Student: A histidine sits on a helix of this fungal thioesterase domain-containing protein, near a strand bearing a tyrosine and a phenylalanine. An 88-residue minibinder is modelled against that site.

Target: MSTSVIANDHGNSPIGEDTDPAQRLHTIVAVHDAALNFQQRNSSIKTSRSPLVIKPDDLPFNLVHGTLAGDETIVDPYVFTDDDAGSLLAFYHLGRRLAGHAEIVHGGIAAVLLDECMGRACFPRLPGKIGVTARLELDYKNPIPVNSVILIQADTKEVQGRKAWVEATMSSADNGQDLVKAKALFIQPKWAADMTEVL

Starting binder: SKFPVEDYTPREALELMADELERFLRSADDSQESKRELVRIRLDIMYDVEKLAKREGVDEKLRRELEEIAEIQNPDELVARLYRVARQ

Structure prediction before any mutation:
Amino acid sequence: MSTSVIANDHGNSPIGEDTDPAQRLHTIVAVHDAALNFQQRNSSIKTSRSPLVIKPDDLPFNLVHGTLAGDETIVDPYVFTDDDAGSLLAFYHLGRRLAGHAEIVHGGIAAVLLDECMGRACFPRLPGKIGVTARLELDYKNPIPVNSVILIQADTKEVQGRKAWVEATMSSADNGQDLVKAKALFIQPKWAADMTEVL
Amino acid sequence: SKFPVEDYTPREALELMADELERFLRSADDSQESKRELVRIRLDIMYDVEKLAKREGVDEKLRRELEEIAEIQNPDELVARLYRVARQ
Repeated sequence: MSTSVIANDHGNSPIGEDTDPAQRLHTIVAVHDAALNFQQRNSSIKTSRSPLVIKPDDLPFNLVHGTLAGDETIVDPYVFTDDDAGSLLAFYHLGRRLAGHAEIVHGGIAAVLLDECMGRACFPRLPGKIGVTARLELDYKNPIPVNSVILIQADTKEVQGRKAWVEATMSSADNGQDLVKAKALFIQPKWAADMTEVL
Repeated sequence: SKFPVEDYTPREALELMADELERFLRSADDSQESKRELVRIRLDIMYDVEKLAKREGVDEKLRRELEEIAEIQNPDELVARLYRVARQ
């Protein structure tokens, strides 16, 4: 029995049916202790609806926020960033069309979301404000049910020159169950001075 | 949100949001409870203005203004912008 459907329940919702994912996501985030506590860390916390800035012309060609945008895939997330610390907290609703096996979100979805969030966390700490993934390691702890709300917490652990090491967790927003743990290395390439701004 | 935005015109909803946030800011203190409540109010406003922006019949100018409101991080700037758009 998943408690993710009823974390802030204004009435009974059937398990496995999700008629308004955006409303459910908002309802959960607006009262979630992690979101409220993250906002109190300092005065510079930014709230946004995507980890990275995406130009309008690029949006249809963005994997997460274009190709996978939708009520049965991924509605716009809530993203909180602490650029001074190189930390991020993000909440996602993961829809039924993300299934890899019956009613379980494809493990590759977790990889895509963790990669994007961990990069966004550390890019402000890099000299050129951007990097590319050199290594992404994932430990899958528990299956991720479709139609669930999850949260990603990412923290930059070390920066040396053009390199940043990041650790993250993905967990259930309803009960805190560990779903995936991640470690990553991002490297700012030498050509970063010519890249489009993404922050 | 304390009120269903669907029951109000966009201008009425924006003024109610501004009134709520302004009233809160006037009385708020440094407590953890006040800081948490501010976060809740800001998230509710962000969600509600995005719903308003998608409402049928909202013209393109108003839609763009609503989208700009959703990006405002500073609470005092947010109150001022909500009132300005509500009263155009």

Tutor: That is the target's H26, with Y78 and F80 on the strand. The binder meets them mainly through its second helix. All structures and outcomes here are computed predictions, not measurements. Each variant is compared with the reference, the best design so far.

Student: Do the binder edits R40K and R84E damage the interface?

Tutor: No, they likely benefit binding, and this variant becomes the reference. In helix 2, R40 grazes the target's A30 and L36, and lysine adds only a brush with V31. Position 84, in helix 4, makes no lasting contact either way. These contacts don't explain the gain, and neither edit can be credited alone.

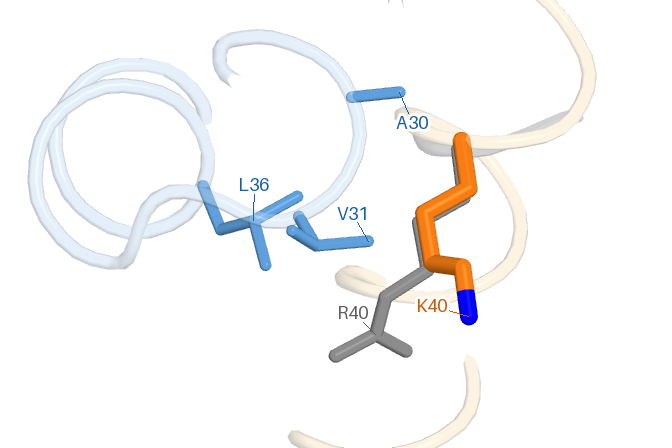
R40K beside the target's A30, V31 and L36, with the old side chain gray, the new one orange and target residues blue. Dashes in these pictures mark polar contacts in a single prediction; the text goes by what most predictions agree on, which may be fewer bonds.

Student: Suppose I claim that P4N, L43W and Q73H make a better binder. Do you agree?

Tutor: I disagree; predicted binding is far worse, with no reliable placement of the binder. In the reference, loop residue P4 is free of the target, L43 rests against the target's V29, Y78 and F80, and loop residue Q73 lies against its K46 and hydrogen-bonds to its T47 backbone. Tryptophan may be too bulky, or histidine may miss that bond.

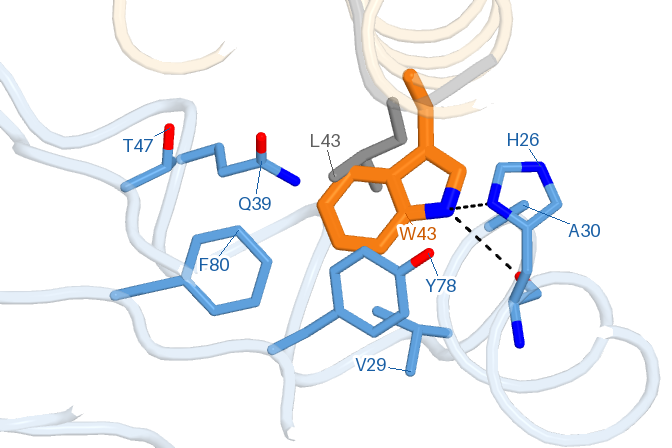
L43W with the target's H26, V29, A30, Y78 and F80.

Student: Are P4R, K40F and Q73N together enhancing, neutral or detrimental?

Tutor: Strongly detrimental in the prediction, which again cannot settle on a binding arrangement. Asparagine keeps Q73's amide but is one carbon shorter, so it may fall short of the target's backbone. The other edits could also contribute.

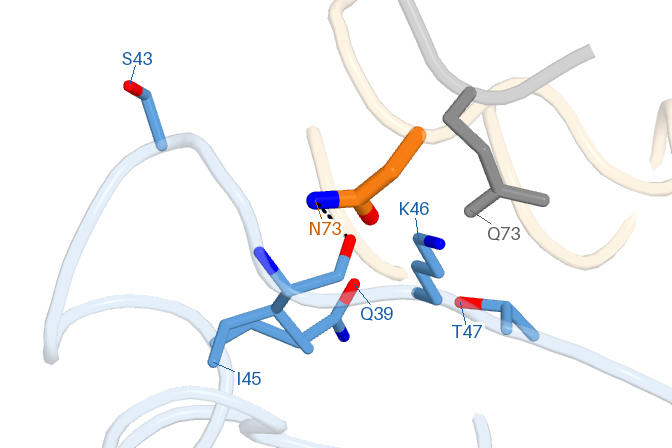
Q73N with the target's I45, K46 and T47.

Student: Does Q73Y alone make a better binder?

Tutor: No, it is predicted to make a much worse one. Tyrosine only skims the target's I45 and T47, giving up both the K46 packing and the backbone hydrogen bond. Glutamine's slim, flexible chain and amide tip seem suited to this loop and strand edge.

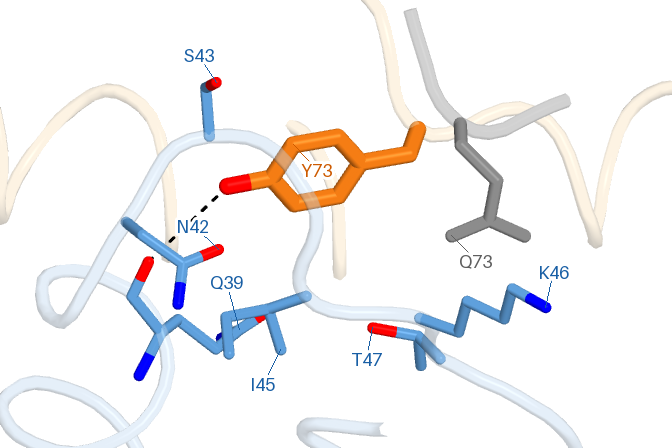
Q73Y with the target's I45, K46 and T47.

Student: How should P4L rank against the reference?

Tutor: About level in predicted binding, so the reference stays. Neither proline nor leucine holds a contact with the target, so the extra hydrophobic surface apparently has nothing to bury against.

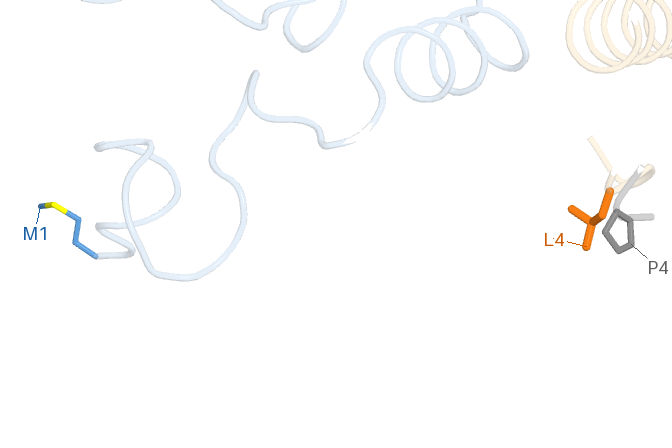
P4L with the target's M1.

Student: Are E6V, K40M and Q73T likely to be harmful?

Tutor: Yes, likely very harmful. Loop position 6 stays off the interface, and methionine grazes the target's A30, V31 and L36 just as lysine does. The short threonine loses Q73's contacts, and the binder shifts. That makes position 73 the main suspect, though it isn't isolated here.

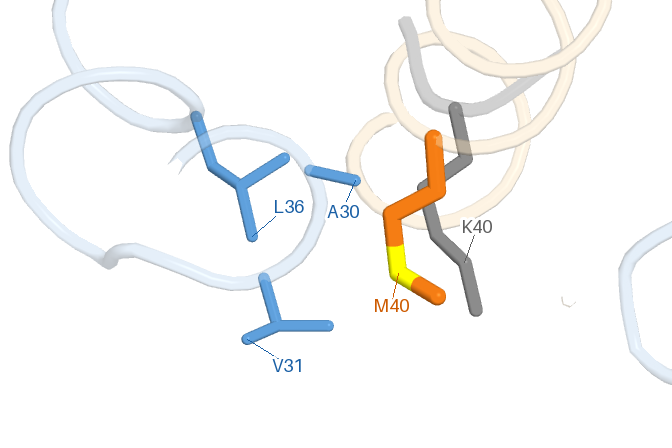
K40M with the target's A30, V31 and L36.

Student: Would E50V with Q73L damage the interface?

Tutor: Yes, binding likely suffers badly. Valine cannot form the salt bridge that E50, in helix 2, makes with the target's R49. Leucine settles against the target's I45 but has no side-chain group to bond with the T47 backbone. New contacts elsewhere, including one from the binder's R42 to the target's Q39, evidently don't compensate.

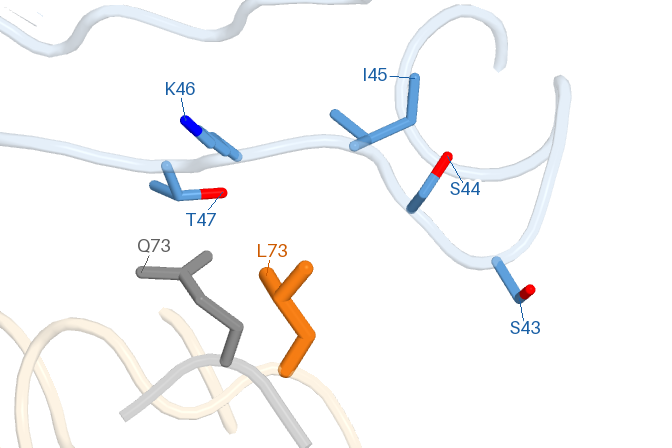
Q73L with the target's I45, K46 and T47.

Student: My next claim is that Q32E, R36Y and Y47F improve binding.

Tutor: I disagree; the expected binding is far worse. All three are in helix 2. Glutamate loses Q32's hydrogen bond to the target's Q40. Tyrosine packs against the target's L36 and Q40, but gives up R36's salt bridge to D33 and hydrogen bond to N37. F47 keeps Y47's packing on the target's Q23 and H26, adding A22. The lost polar pairings are the likelier cause.

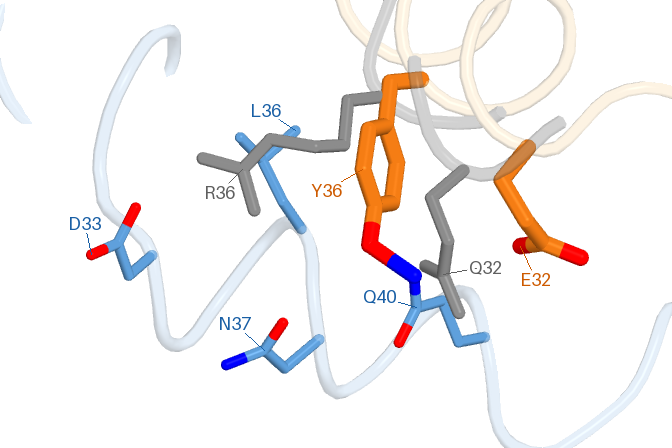
R36Y and Q32E with the target's D33, L36, N37 and Q40.

Student: How would you classify the effect of L43N on affinity?

Tutor: As severely detrimental in the model, which no longer places the binder with confidence. Leucine covers the target's hydrophobic V29, Y78 and F80. Burying a polar amide there probably costs it its water without offering good partners in return.

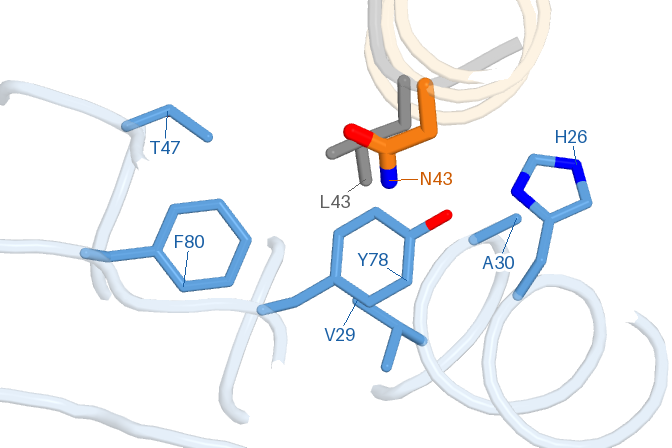
L43N with the target's V29, Y78 and F80.

Student: Does V39F make this a better binder?

Tutor: Yes, according to the prediction, and it joins the reference. From helix 2, valine touches the target's L36 and Q39; phenylalanine keeps both and reaches A30, A35 and F80. The ring appears to fill a hydrophobic hollow that valine leaves open. The binder's Y47 also gains a hydrogen bond to the target's Q23, while its R36 loses the one to N37.

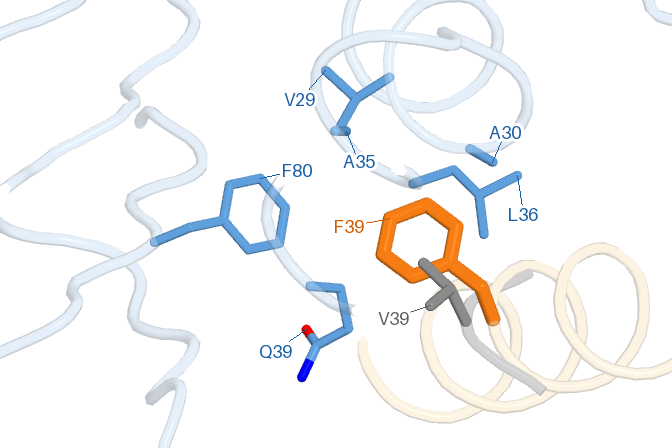
V39F with the target's A30, A35, L36, Q39 and F80.

Student: Where does a variant with K2R, K40L and D44E rank?

Tutor: Below the reference in predicted binding. Loop position 2 stays free, residue 40 moves from the target's V31 to A30, and E44 keeps D44's hydrogen bond to the target's H26. But the binder shifts, breaking its R36 salt bridge, Y47's bond to the target's Q23 and F39's contact with A30. Perhaps the longer acid or branched leucine nudges helix 2 out of place.

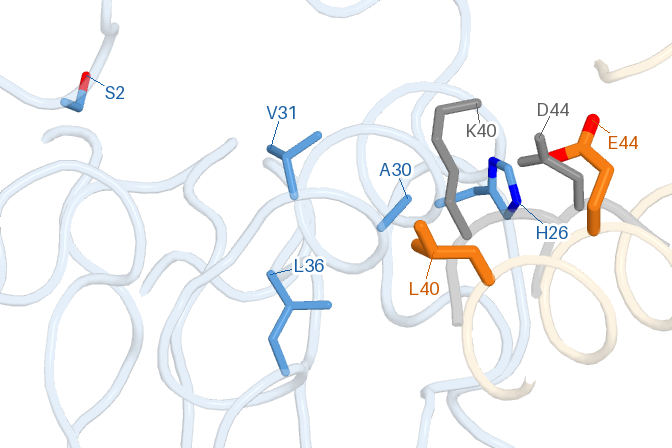
K40L and D44E with the target's H26, A30, V31 and L36.

Student: Is L43Y likely to harm binding?

Tutor: Yes, likely a great deal. Tyrosine keeps most of leucine's packing and makes a backbone hydrogen bond with the target's H26. However, the binder's M46 pulls away from the target's T47, S48 and R49, touching Y78 instead. The ring may fit only by disturbing its neighbour.

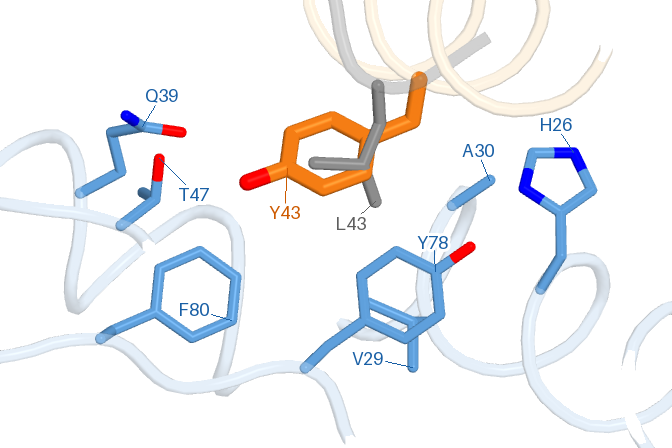
L43Y with the target's H26, V29, A30, T47, Y78 and F80.

Student: Do K2S, P4D and R42V weaken the interface?

Tutor: No, they likely help, and all three are carried forward. Positions 2 and 4 remain unengaged, valine drops R42's faint contacts with the target's Q39 and T47, and the binder's Y47 adds packing on the target's A22. The binder becomes more negative, which might suit the target's nearby K46 and R49, but the contacts offer no clear explanation.

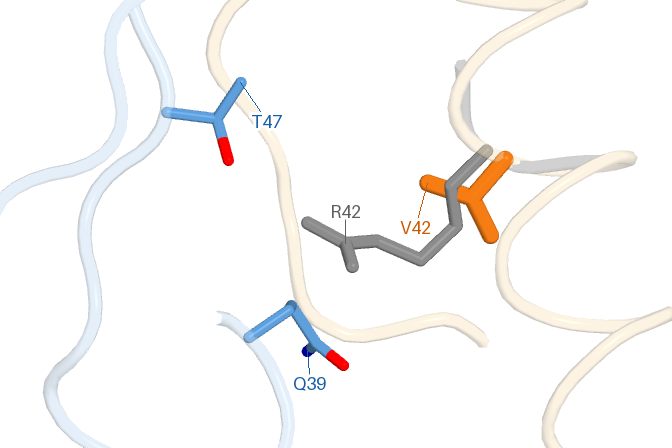
R42V with the target's Q39 and T47.

Student: Agree or disagree: L43F with Y47K binds better?

Tutor: Disagree; it is predicted to bind far worse. F43 keeps leucine's contacts and touches the target's F80, though it may crowd the site. K47 retains a hydrogen bond to the target's Q23 and contact with H26, but loses the tyrosine's packing on A22 and Q23 and its bond to the Q23 backbone. Either edit could be responsible.

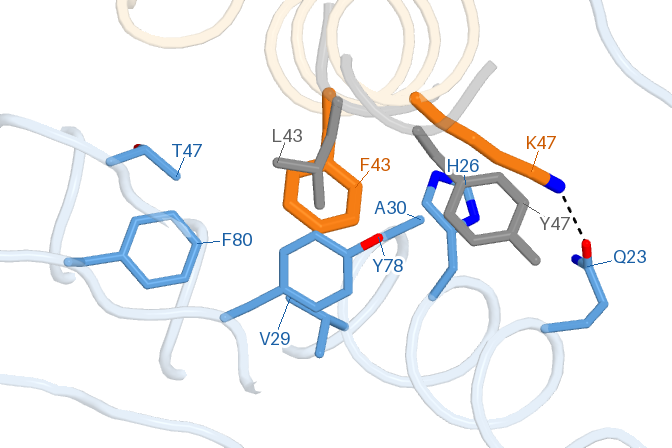
L43F and Y47K with the target's Q23, H26, V29, Y78 and F80.

Student: Is F39L enhancing, neutral or detrimental?

Tutor: Detrimental, as modelled. Leucine holds the target's A35 and L36 but loses A30, Q39 and F80, and the binder's E50 ends up near the like-charged target residue D76. As with valine, being hydrophobic seems insufficient without the ring's reach.

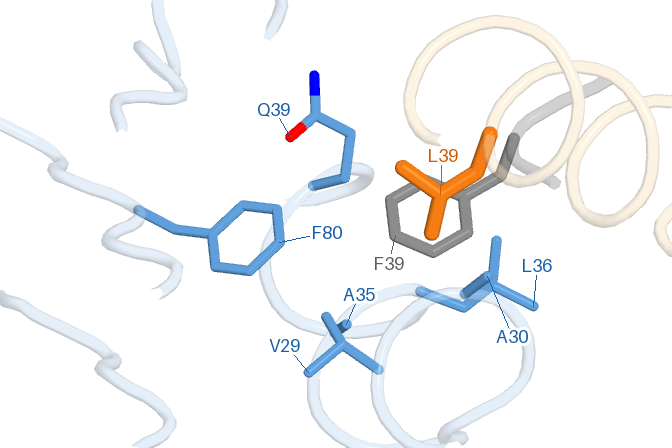
F39L with the target's A30, A35, L36, Q39 and F80.

Student: Which design comes out best overall?

Tutor: The one carrying K2S, P4D, V39F, R40K, R42V and R84E. Its interface is confidently modelled, and its predicted binding is far better than the starting design's.

Final binder: SSFDVEDYTPREALELMADELERFLRSADDSQESKRELFKIVLDIMYDVEKLAKREGVDEKLRRELEEIAEIQNPDELVARLYEVARQ

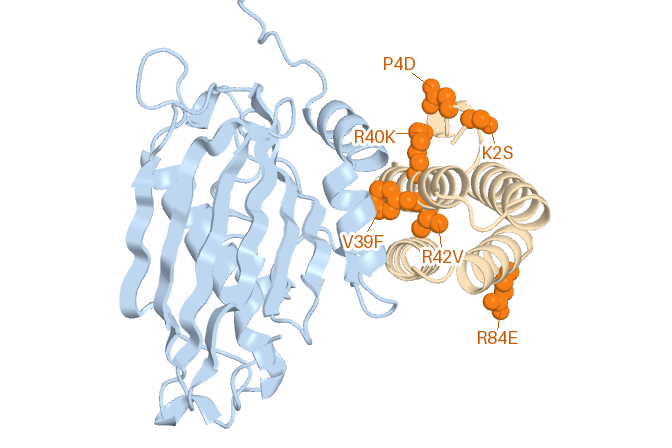
The final complex, with the target pale blue, the binder pale orange and side chains that differ from the start as orange spheres.

Student: So what does this target want from a binder?

Tutor: The predictions favor a hydrophobic centre with polar anchors around it. At binder position 39, they prefer phenylalanine to smaller side chains, reaching the target's A30, A35, L36 and F80. At 43, they prefer leucine against the target's V29 and Y78, with no polar or aromatic replacement. At 73, they prefer glutamine beside the target's K46 and T47; every variant replacing it fares far worse.

The other anchors change only in combinations, so their case is less certain. The best design pairs binder Q32 with target Q40, R36 with D33, D44 with H26, Y47 with Q23, and E50 with R49. The predictions favor keeping those polar partners intact, and avoiding bulk that displaces helix 2 or pulls the binder's M46 off the target's T47.